Designing a minibinder against prophage pi2 protein 40

The target is prophage pi2 protein 40, from Bacillales.

Target sequence: MIKTITIDGKDVVFKSTAATPIRYKMQFGSEFFTDVLKLNKVITTISSVEDKNNLDLDVLTQIDFDMFYNIIWVFAKNADKSISDPITWLDSFDEFPIFDILNELMDLLLHTLGNSKKK

Starting binder sequence: MSLFEIFQLAFKAVYKKYFPEKDSLEDAEEDLQQLSDEEKDQFFKDLAEEYEKIKEEDEELQNN

Folding the sequences together gives this model.
Amino acid sequence: MIKTITIDGKDVVFKSTAATPIRYKMQFGSEFFTDVLKLNKVITTISSVEDKNNLDLDVLTQIDFDMFYNIIWVFAKNADKSISDPITWLDSFDEFPIFDILNELMDLLLHTLGNSKKK
Amino acid sequence: MSLFEIFQLAFKAVYKKYFPEKDSLEDAEEDLQQLSDEEKDQFFKDLAEEYEKIKEEDEELQNN
């Protein structure tokens, strides 16, 4: 499954592959599916705010954005093996609207989760 | 609805299916970690199915 998102005026390609959980663990040292379960907590926290356009700074400081950046990067790396490490890659963007990007990637994420197969 | 909202609805529905006595998602991470590997795989499959179901229903309402 492939998706293209315009970020900072640039078209960025994202891809879900069978390598997604392994690539994520090799790069970040965290279990992909465990980190995805933490996403539920973050979405619940954001949803408890009455106006999502007025997210309080105190709420934002409680959110672990590293996980979001890591998930976004692994899908971009799947699509284009020439992109750099996560920090260097993020430095190439002036604007990186993390929640909008992750919202656009939900289909890829759920496709990855639904393809978790048993032997 | 946003895809985040669709995910939240799907997660809540499937979590309630697995833990019907729970009224909130507060314990969801701990509860789901106690599932066997087979149950976790099925949970994620159920989640993906419910997400697509809600998304299709939402798209039908917007595109009619």
């Amino acid at each position: 499954m492939i998706k293209t998102i315009t970020i900072d005026g640039k078209d960025v390609v994202f891809k879900s592959t069978a390598a997604t959980p392994i690539r994520y663990k090799m790069q970040f040292g965290s279990e992909f599916f465990t980190d995805v379960l933490k996403l539920n907590k973050v979405i619940t926290t954001i949803s408890s705010v009455e106006d999502k356009n007025n997210l309080d700074l105190d709420v934002l400081t409680q959110i672990d954005f590293d996980m979001f950046y890591n998930i976004i990067w692994v899908f971009a790396k799947n699509a284009d093996k020439s992109i750099s490490d996560p920090i260097t890659w993020l430095d190439s963007f002036d604007e990186f609207p993390i929640f909008d990007i992750l919202n656009e990637l939900m289909d890829l994420l759920l496709h990855t989760l639904g393809n978790s197969k048993k032997k | 609805m946003s895809l985040f909202e669709i995910f939240q609805l799907a997660f809540k529905a499937v979590y309630k299916k697995y833990f019907p006595e729970k009224d909130s998602l507060e314990d969801a991470e701990e509860d789901l970690q106690q599932l066997s590997d087979e149950e976790k795989d099925q949970f994620f499959k159920d989640l993906a199915e419910e997400y697509e179901k809600i998304k299709e229903e939402d798209e039908e309402l917007q595109n009619n």

All structures and binding effects described here are computed predictions, and none has been measured.

Round 1 changes the binder's phenylalanine 4 to tyrosine and phenylalanine 7 to glycine, both in its first helix. Phe4 lies against target Ile43, Phe99, Leu102, Asn103 and Met106, and Phe7 against Asn40, Ile43, Met106 and Leu110. The variant ranks far lower than the starting design, and the model cannot place it reliably. Glycine removes a large side chain and tends to destabilize helices, while tyrosine brings a hydroxyl to a mostly nonpolar patch, so either could be responsible.

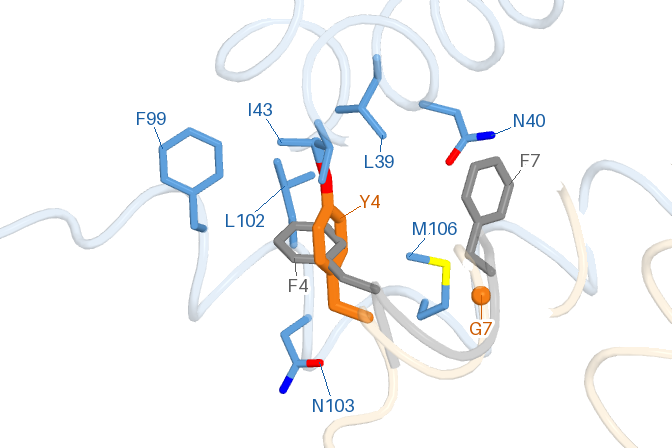
Phenylalanine 4 to tyrosine and phenylalanine 7 to glycine, with old side chains gray, new ones orange and target residues, including Ile43 and Met106, blue. Only one of the repeated predictions is pictured each time, with dashes for its possible hydrogen bonds; a bond that most other predictions lack is treated as absent in the text.

Round 2 changes glutamate 38 to tyrosine and tyrosine 51 to methionine in the binder's third helix. Glu38 only grazes target Lys118, whereas Tyr51 rests on target Met106 and Leu110 and hydrogen-bonds to Asp107. The calculation strongly disfavors the pair and yields no dependable complex. Methionine cannot reproduce the hydroxyl's hydrogen bond, a plausible cause, although the replacements are not tested separately.

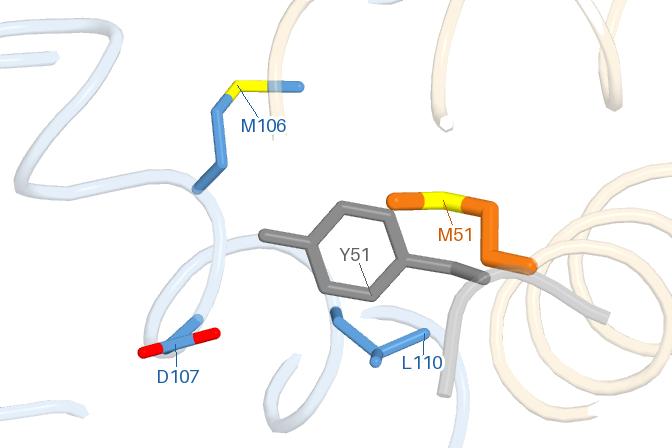
Tyrosine 51 to methionine, beside target Met106, Asp107 and Leu110.

Round 3 takes lysine 45 to glutamine and alanine 48 to valine, also in the third helix. Lys45 brushes target Leu113 and Gly114, and Ala48 touches target Leu110. The result is predicted to be neutral, so the starting design stays. Gln45 reaches target Lys117 and Val48 adds target Leu113, but binder Leu47 loses target Leu110, so gains and losses may cancel.

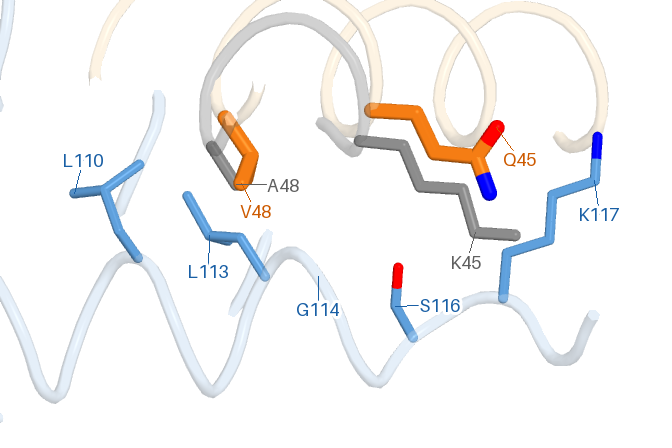
Alanine 48 to valine and lysine 45 to glutamine, near target Leu110, Leu113 and Lys117.

Round 4 changes leucine 3 to lysine in the first helix and lysine 40 to tyrosine in the third. Leu3 touches target Asn103 and Met106, with a backbone hydrogen bond to Asn103, while Lys40 has no lasting contact. The variant ranks higher and becomes the best design so far. Binder Lys3 keeps those contacts and adds a salt bridge to target Asp107, despite lying near the target's own Lys3. Binder Tyr40 and Phe11 both gain target Leu37. The charge pairing, the added nonpolar contact or both may explain the improvement.

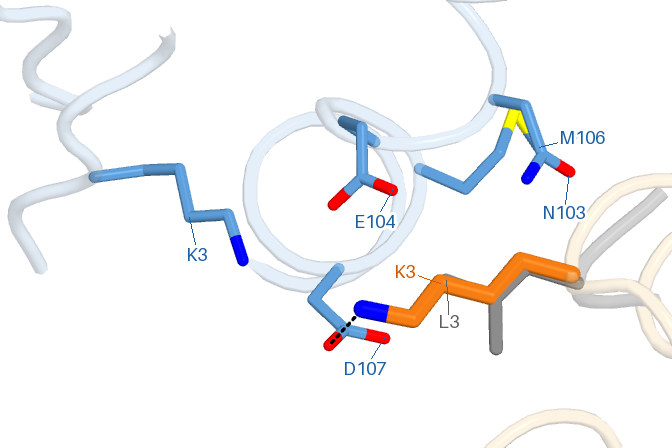
Leucine 3 to lysine, near target Lys3, Asn103, Met106 and Asp107.

Round 5 changes alanine 48 to phenylalanine, where the small side chain now only skims target Leu110 and Gly114. It ranks about level with the best design so far and is not kept. The ring meets target Leu110, His111 and Gly114, which shows that more contact need not improve a prediction.

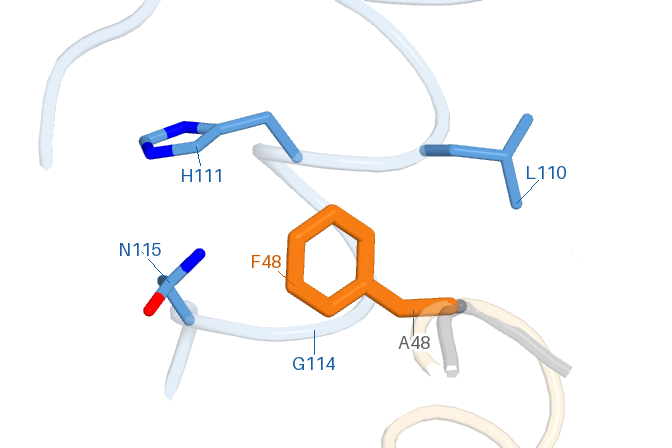
Alanine 48 to phenylalanine, beside target Leu110, His111 and Gly114.

Round 6 combines phenylalanine 7 to histidine with phenylalanine 44 to tyrosine. Phe7 sits among target Asn40, Ile43, Met106 and Leu110, and Phe44, in the third helix, covers target Phe33, Leu37 and Leu113. By the model, this variant is far less likely to bind, and no trustworthy arrangement emerges. Both replacements put polar groups against largely hydrophobic surfaces, where shedding water is probably costly.

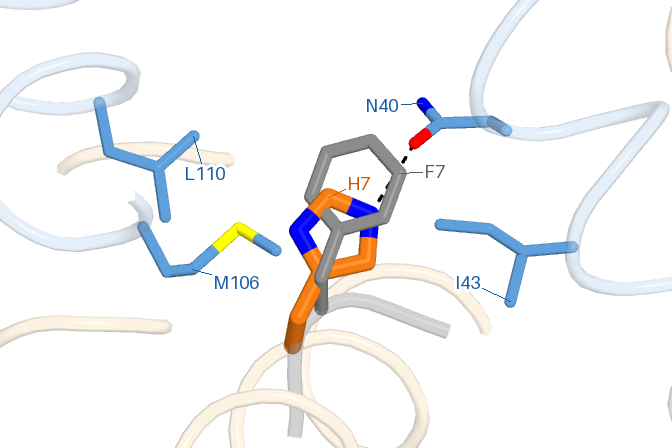
Phenylalanine 7 to histidine, among target Asn40, Ile43, Met106 and Leu110.

Round 7 changes glutamate 29 to asparagine in the second helix and lysine 55 to glutamate in the third. Glu29 leans on target Lys38, and Lys55 forms a salt bridge with target Asp107. The pair is predicted to be strongly deleterious, with the binder's placement left uncertain. Charge is a likely reason, since one replacement removes an acid beside a lysine and the other sets an acid beside an aspartate.

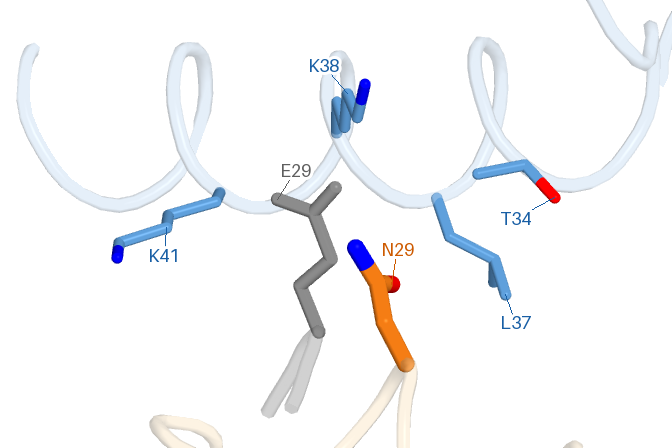
Glutamate 29 to asparagine, near target Leu37, Lys38 and Lys41.

Round 8 pairs phenylalanine 4 to tyrosine with tyrosine 51 to asparagine. Phe4 occupies the patch around target Phe99 and Leu102, and Tyr51 spans target Met106, Asp107 and Leu110. The variant ranks far lower and has no reliable predicted interface. Asparagine is probably too short to stand in for tyrosine, though the new hydroxyl at position 4 may also contribute.

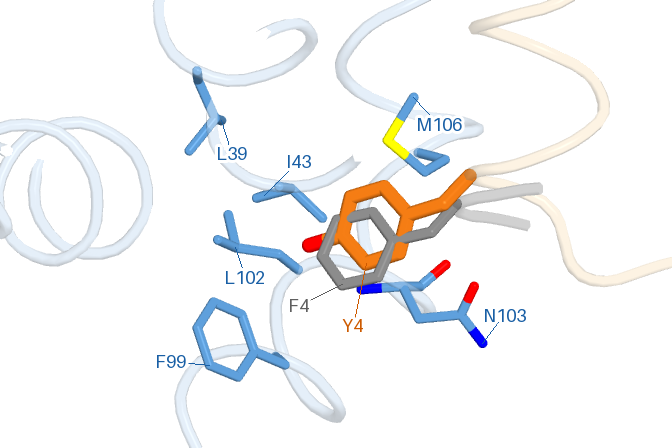
Phenylalanine 4 to tyrosine, among target Ile43, Phe99, Leu102 and Met106.

Round 9 changes phenylalanine 4 to leucine and leucine 47 to tryptophan. Phe4 still fills the same patch, while Leu47, in the third helix, touches only target Leu110. The calculation favors this pair, and both are carried forward. Trp47 spreads over target Val36, Leu37, Asn40, Leu110 and Leu113, whereas Leu4 retains just Asn103 and Met106. Binder Phe7 also gains target Val36 and Leu39. The broad indole ring plausibly fills space that leucine leaves empty, but this round alone cannot assign the credit.

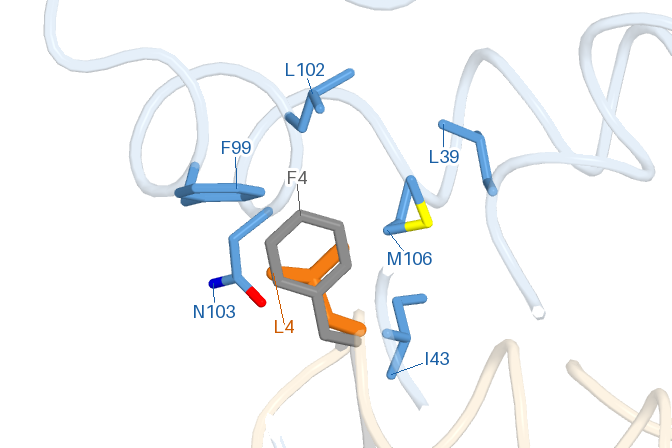
Phenylalanine 4 to leucine, near target Phe99, Asn103 and Met106.

Round 10 changes only tryptophan 47 to tyrosine, replacing the ring that stretches from target Val36 to Leu113. The variant ranks lower, so tryptophan stays. Tyr47 holds target Leu110 and Leu113 but loses Val36, Leu37 and Asn40, suggesting that a smaller aromatic ring cannot bridge both sides of the site.

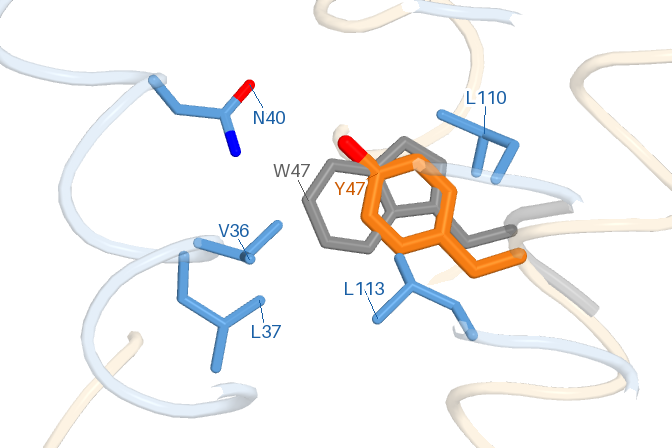
Tryptophan 47 to tyrosine, among target Val36, Leu37, Asn40, Leu110 and Leu113.

Round 11 changes glutamate 38 to aspartate and glutamate 50 to methionine, at third-helix positions with no consistent target contact. The pair is predicted to be beneficial and joins the best design so far. Neither new residue settles against the target, so the contacts do not explain the gain.

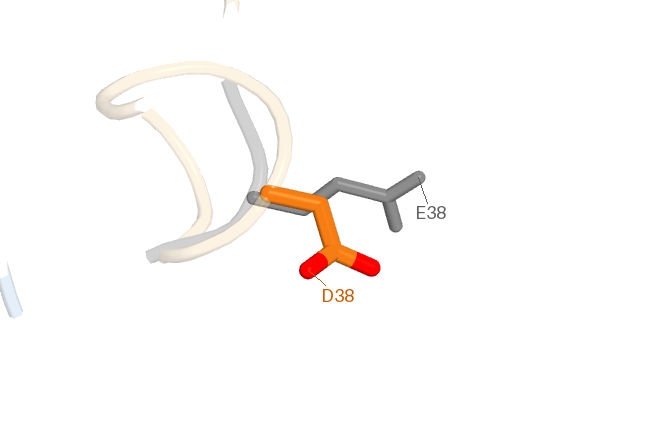
Glutamate 38 to aspartate, with no target residue near enough to be drawn.

Round 12 changes aspartate 41 to tyrosine and lysine 45 to isoleucine. From the third helix, Asp41 hydrogen-bonds to the backbone of target Lys118, and Lys45 touches target Gly114. The model finds this variant less likely to bind, and it is dropped. Tyr41 contacts target Phe33 instead, and Ile45 adds target Lys117. Losing the hydrogen bond to the target's loop may outweigh the new packing.

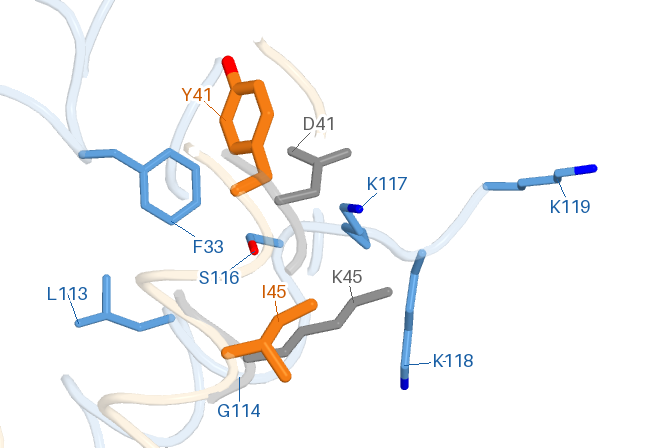
Lysine 45 to isoleucine and aspartate 41 to tyrosine, near target Phe33, Gly114, Lys117 and Lys118.

Round 13 changes glutamate 29 to glutamine, lysine 45 to tyrosine, tryptophan 47 to phenylalanine and tyrosine 51 to methionine. On the target, the first two old residues touch Lys38 and Gly114 respectively, the tryptophan spans Val36 to Leu113, and the tyrosine hydrogen-bonds to Asp107. The set is heavily disfavored, and no convincing complex is predicted. The smaller ring at 47 and the missing hydroxyl at 51 echo earlier losses, though neither is isolated here.

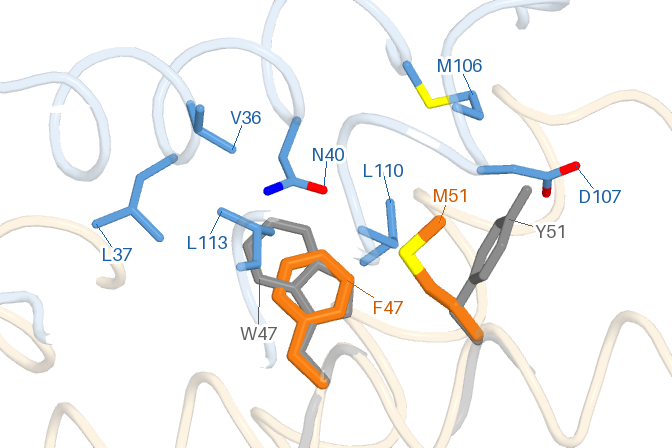
Tryptophan 47 to phenylalanine and tyrosine 51 to methionine, overlaid on the earlier design's pose near target Val36, Asp107 and Leu110.

Round 14 changes leucine 4 to phenylalanine and tryptophan 47 to leucine, restoring the starting residues. Leu4 currently touches target Ile43, Asn103 and Met106, and Trp47 touches target Val36, Leu37, Leu110 and Leu113. The reversal ranks lower. Phe4 regains target Phe99 and Leu102, but Leu47 reaches only Leu110. Together with round 10, this suggests that the large ring is more valuable at 47 than extra bulk is at 4.

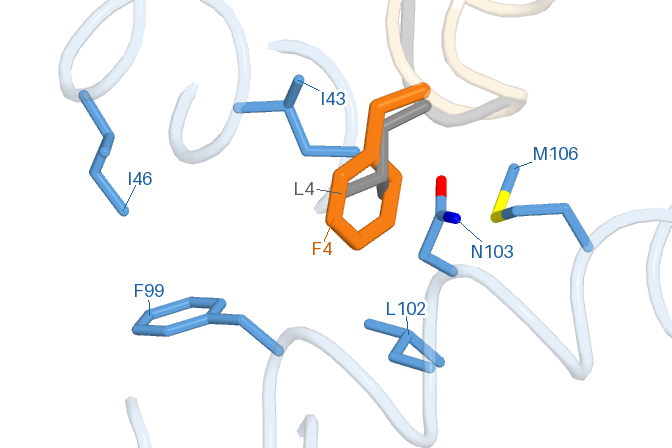
Leucine 4 to phenylalanine, among target Ile43, Phe99, Leu102 and Met106.

Round 15 changes glutamine 8 to threonine, glutamate 26 to aspartate, leucine 32 to isoleucine and glutamate 60 to alanine. Gln8, in the first helix, touches target Ile43 and hydrogen-bonds to Thr44 and the Asn40 backbone. Leu32, in the second, touches target Leu37. Glu26, in a loop, and Glu60, in the third helix, have no regular target partner.

The variant ranks higher, and all four replacements are kept. Thr8 retains target Ile43 without the hydrogen bonds, Ile32 retains target Leu37, and binder Leu4 now reaches target Phe99 and Leu102. The first helix may sit more snugly, but no single replacement can be credited.

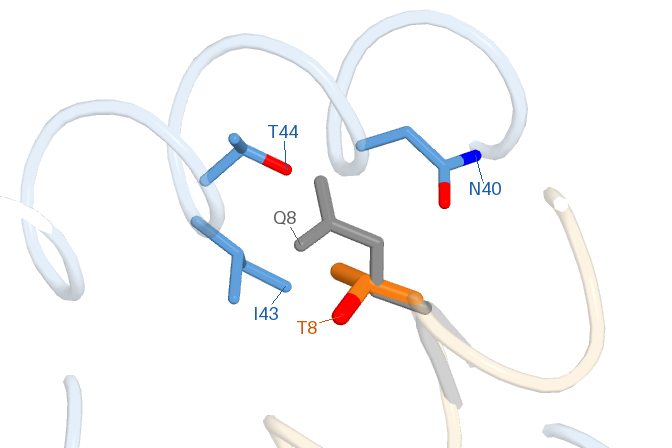
Glutamine 8 to threonine, beside target Asn40, Ile43 and Thr44.

Round 16 tests aspartate 41 to tyrosine alone. Asp41 now hydrogen-bonds to the backbone of target Lys118 and Lys119. The replacement is predicted to be deleterious and is discarded. Tyr41 meets target Phe33 and makes a backbone hydrogen bond with Ser116, while binder Gln33 and Tyr40 lose target Lys119. The short acid seems better suited to holding the target's lysine-rich tail.

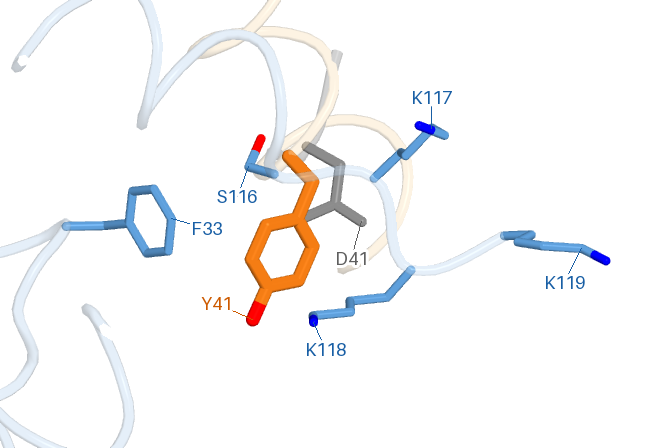
Aspartate 41 to tyrosine, near target Phe33, Ser116, Lys118 and Lys119.

Round 17 changes lysine 3 to arginine, phenylalanine 7 to tyrosine, tyrosine 51 to tryptophan and lysine 55 to glutamate. Binder Lys3, Tyr51 and Lys55 all engage target Asp107, and Phe7 nestles among target residues including Val36, Leu39 and Leu110. The variant ranks far below the best design so far. Arg3 keeps its salt bridge, but Trp51 lacks the hydrogen bond and Glu55 brings a like charge near target Asp107. Tyr7 hydrogen-bonds to target Asn40 while losing Val36, Leu39 and Leu110. Poorer charge pairing and poorer packing may both contribute.

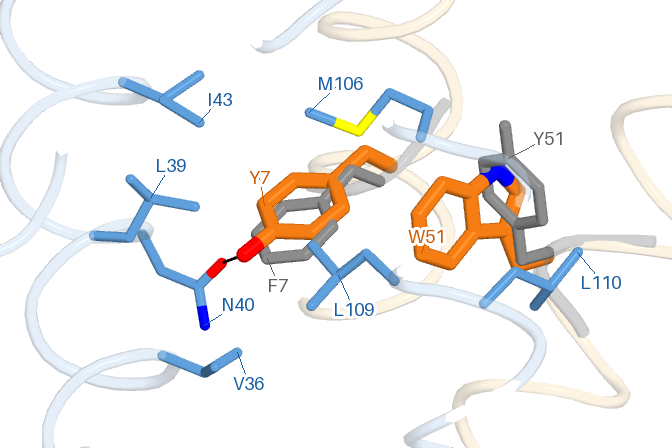
Phenylalanine 7 to tyrosine and tyrosine 51 to tryptophan, near target Asn40, Met106 and Leu110.

Round 18 changes threonine 8 to leucine and lysine 45 to valine, where the old residues touch target Ile43 and Gly114 respectively. The calculation shows no clear preference, so neither is adopted. Leu8 adds target Asn40 and Thr44, and Val45 stays on target Gly114. Binder Phe7 loses target Asn40, so contact may simply be redistributed.

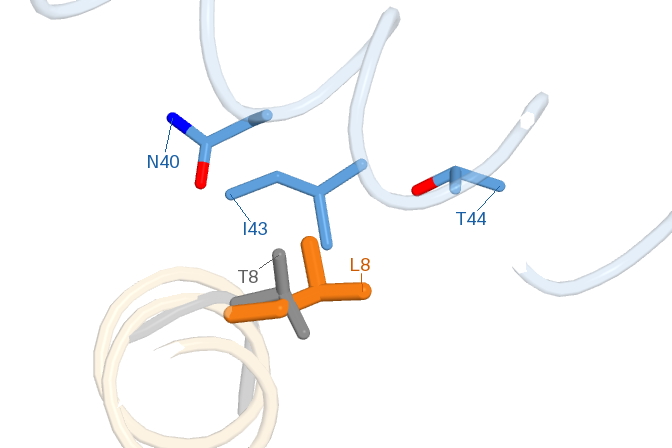
Threonine 8 to leucine, beside target Asn40, Ile43 and Thr44.

Round 19 changes phenylalanine 7 to methionine. The ring touches target Val36, Leu39, Asn40, Ile43, Met106, Leu109 and Leu110. By the model, the variant is more likely to bind, and it is kept. Met7 preserves these contacts except Val36 and Leu109, while binder Thr8 gains target Thr44 and binder Phe11 regains target Leu37. Unlike glycine, histidine or tyrosine, methionine offers bulk without a strongly polar group, and its flexibility may let neighboring residues settle better than phenylalanine does.

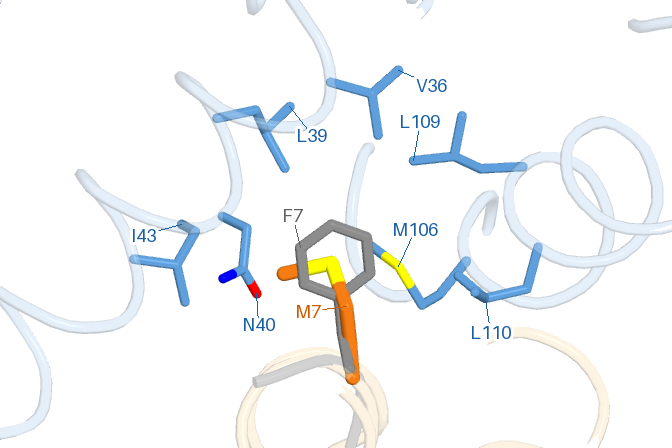
Phenylalanine 7 to methionine, among target Leu39, Asn40, Ile43, Met106 and Leu110.

The design from round 19 is the best overall. It carries the replacements from rounds 4, 9, 11, 15 and 19, ranks far higher than the start and has a confidently predicted interface.

Final binder sequence: MSKLEIMTLAFKAVYKKYFPEKDSLDDAEEDIQQLSDDEYDQFFKDWAEMYEKIKEEDEALQNN

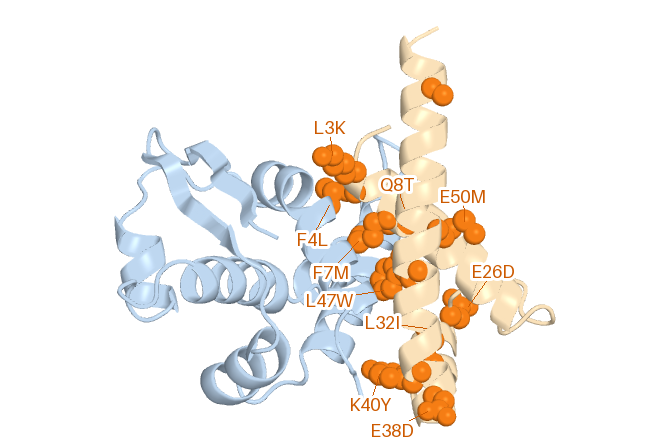
The whole final complex, with the target pale blue, the binder pale orange and side chains that differ from the start as orange spheres.

The predictions favor a binder that covers the nonpolar faces of the target's helices with well-fitted hydrophobic side chains. Binder Leu4 and Met7 serve the patch around target Ile43 and Met106, and Phe44 covers target Phe33, Leu37 and Leu113. At position 47, tryptophan is preferred, apparently for its reach from target Val36 to Leu110 and Leu113. Around this core, the predictions favor binder Lys3, Lys55 and the Tyr51 hydroxyl as partners for target Asp107, and binder Asp41 against the backbone of target Lys118.

Single replacements argue against tyrosine at binder positions 41 and 47. Combined replacements suggest, less certainly, avoiding polar rings at 4, 7 and 44, glycine at 7, an acid at 55, and the loss of Tyr51 or Glu29. Extra bulk at 8 or 48 brings no predicted benefit, so the fit of a side chain appears to matter more than how much of the target it touches.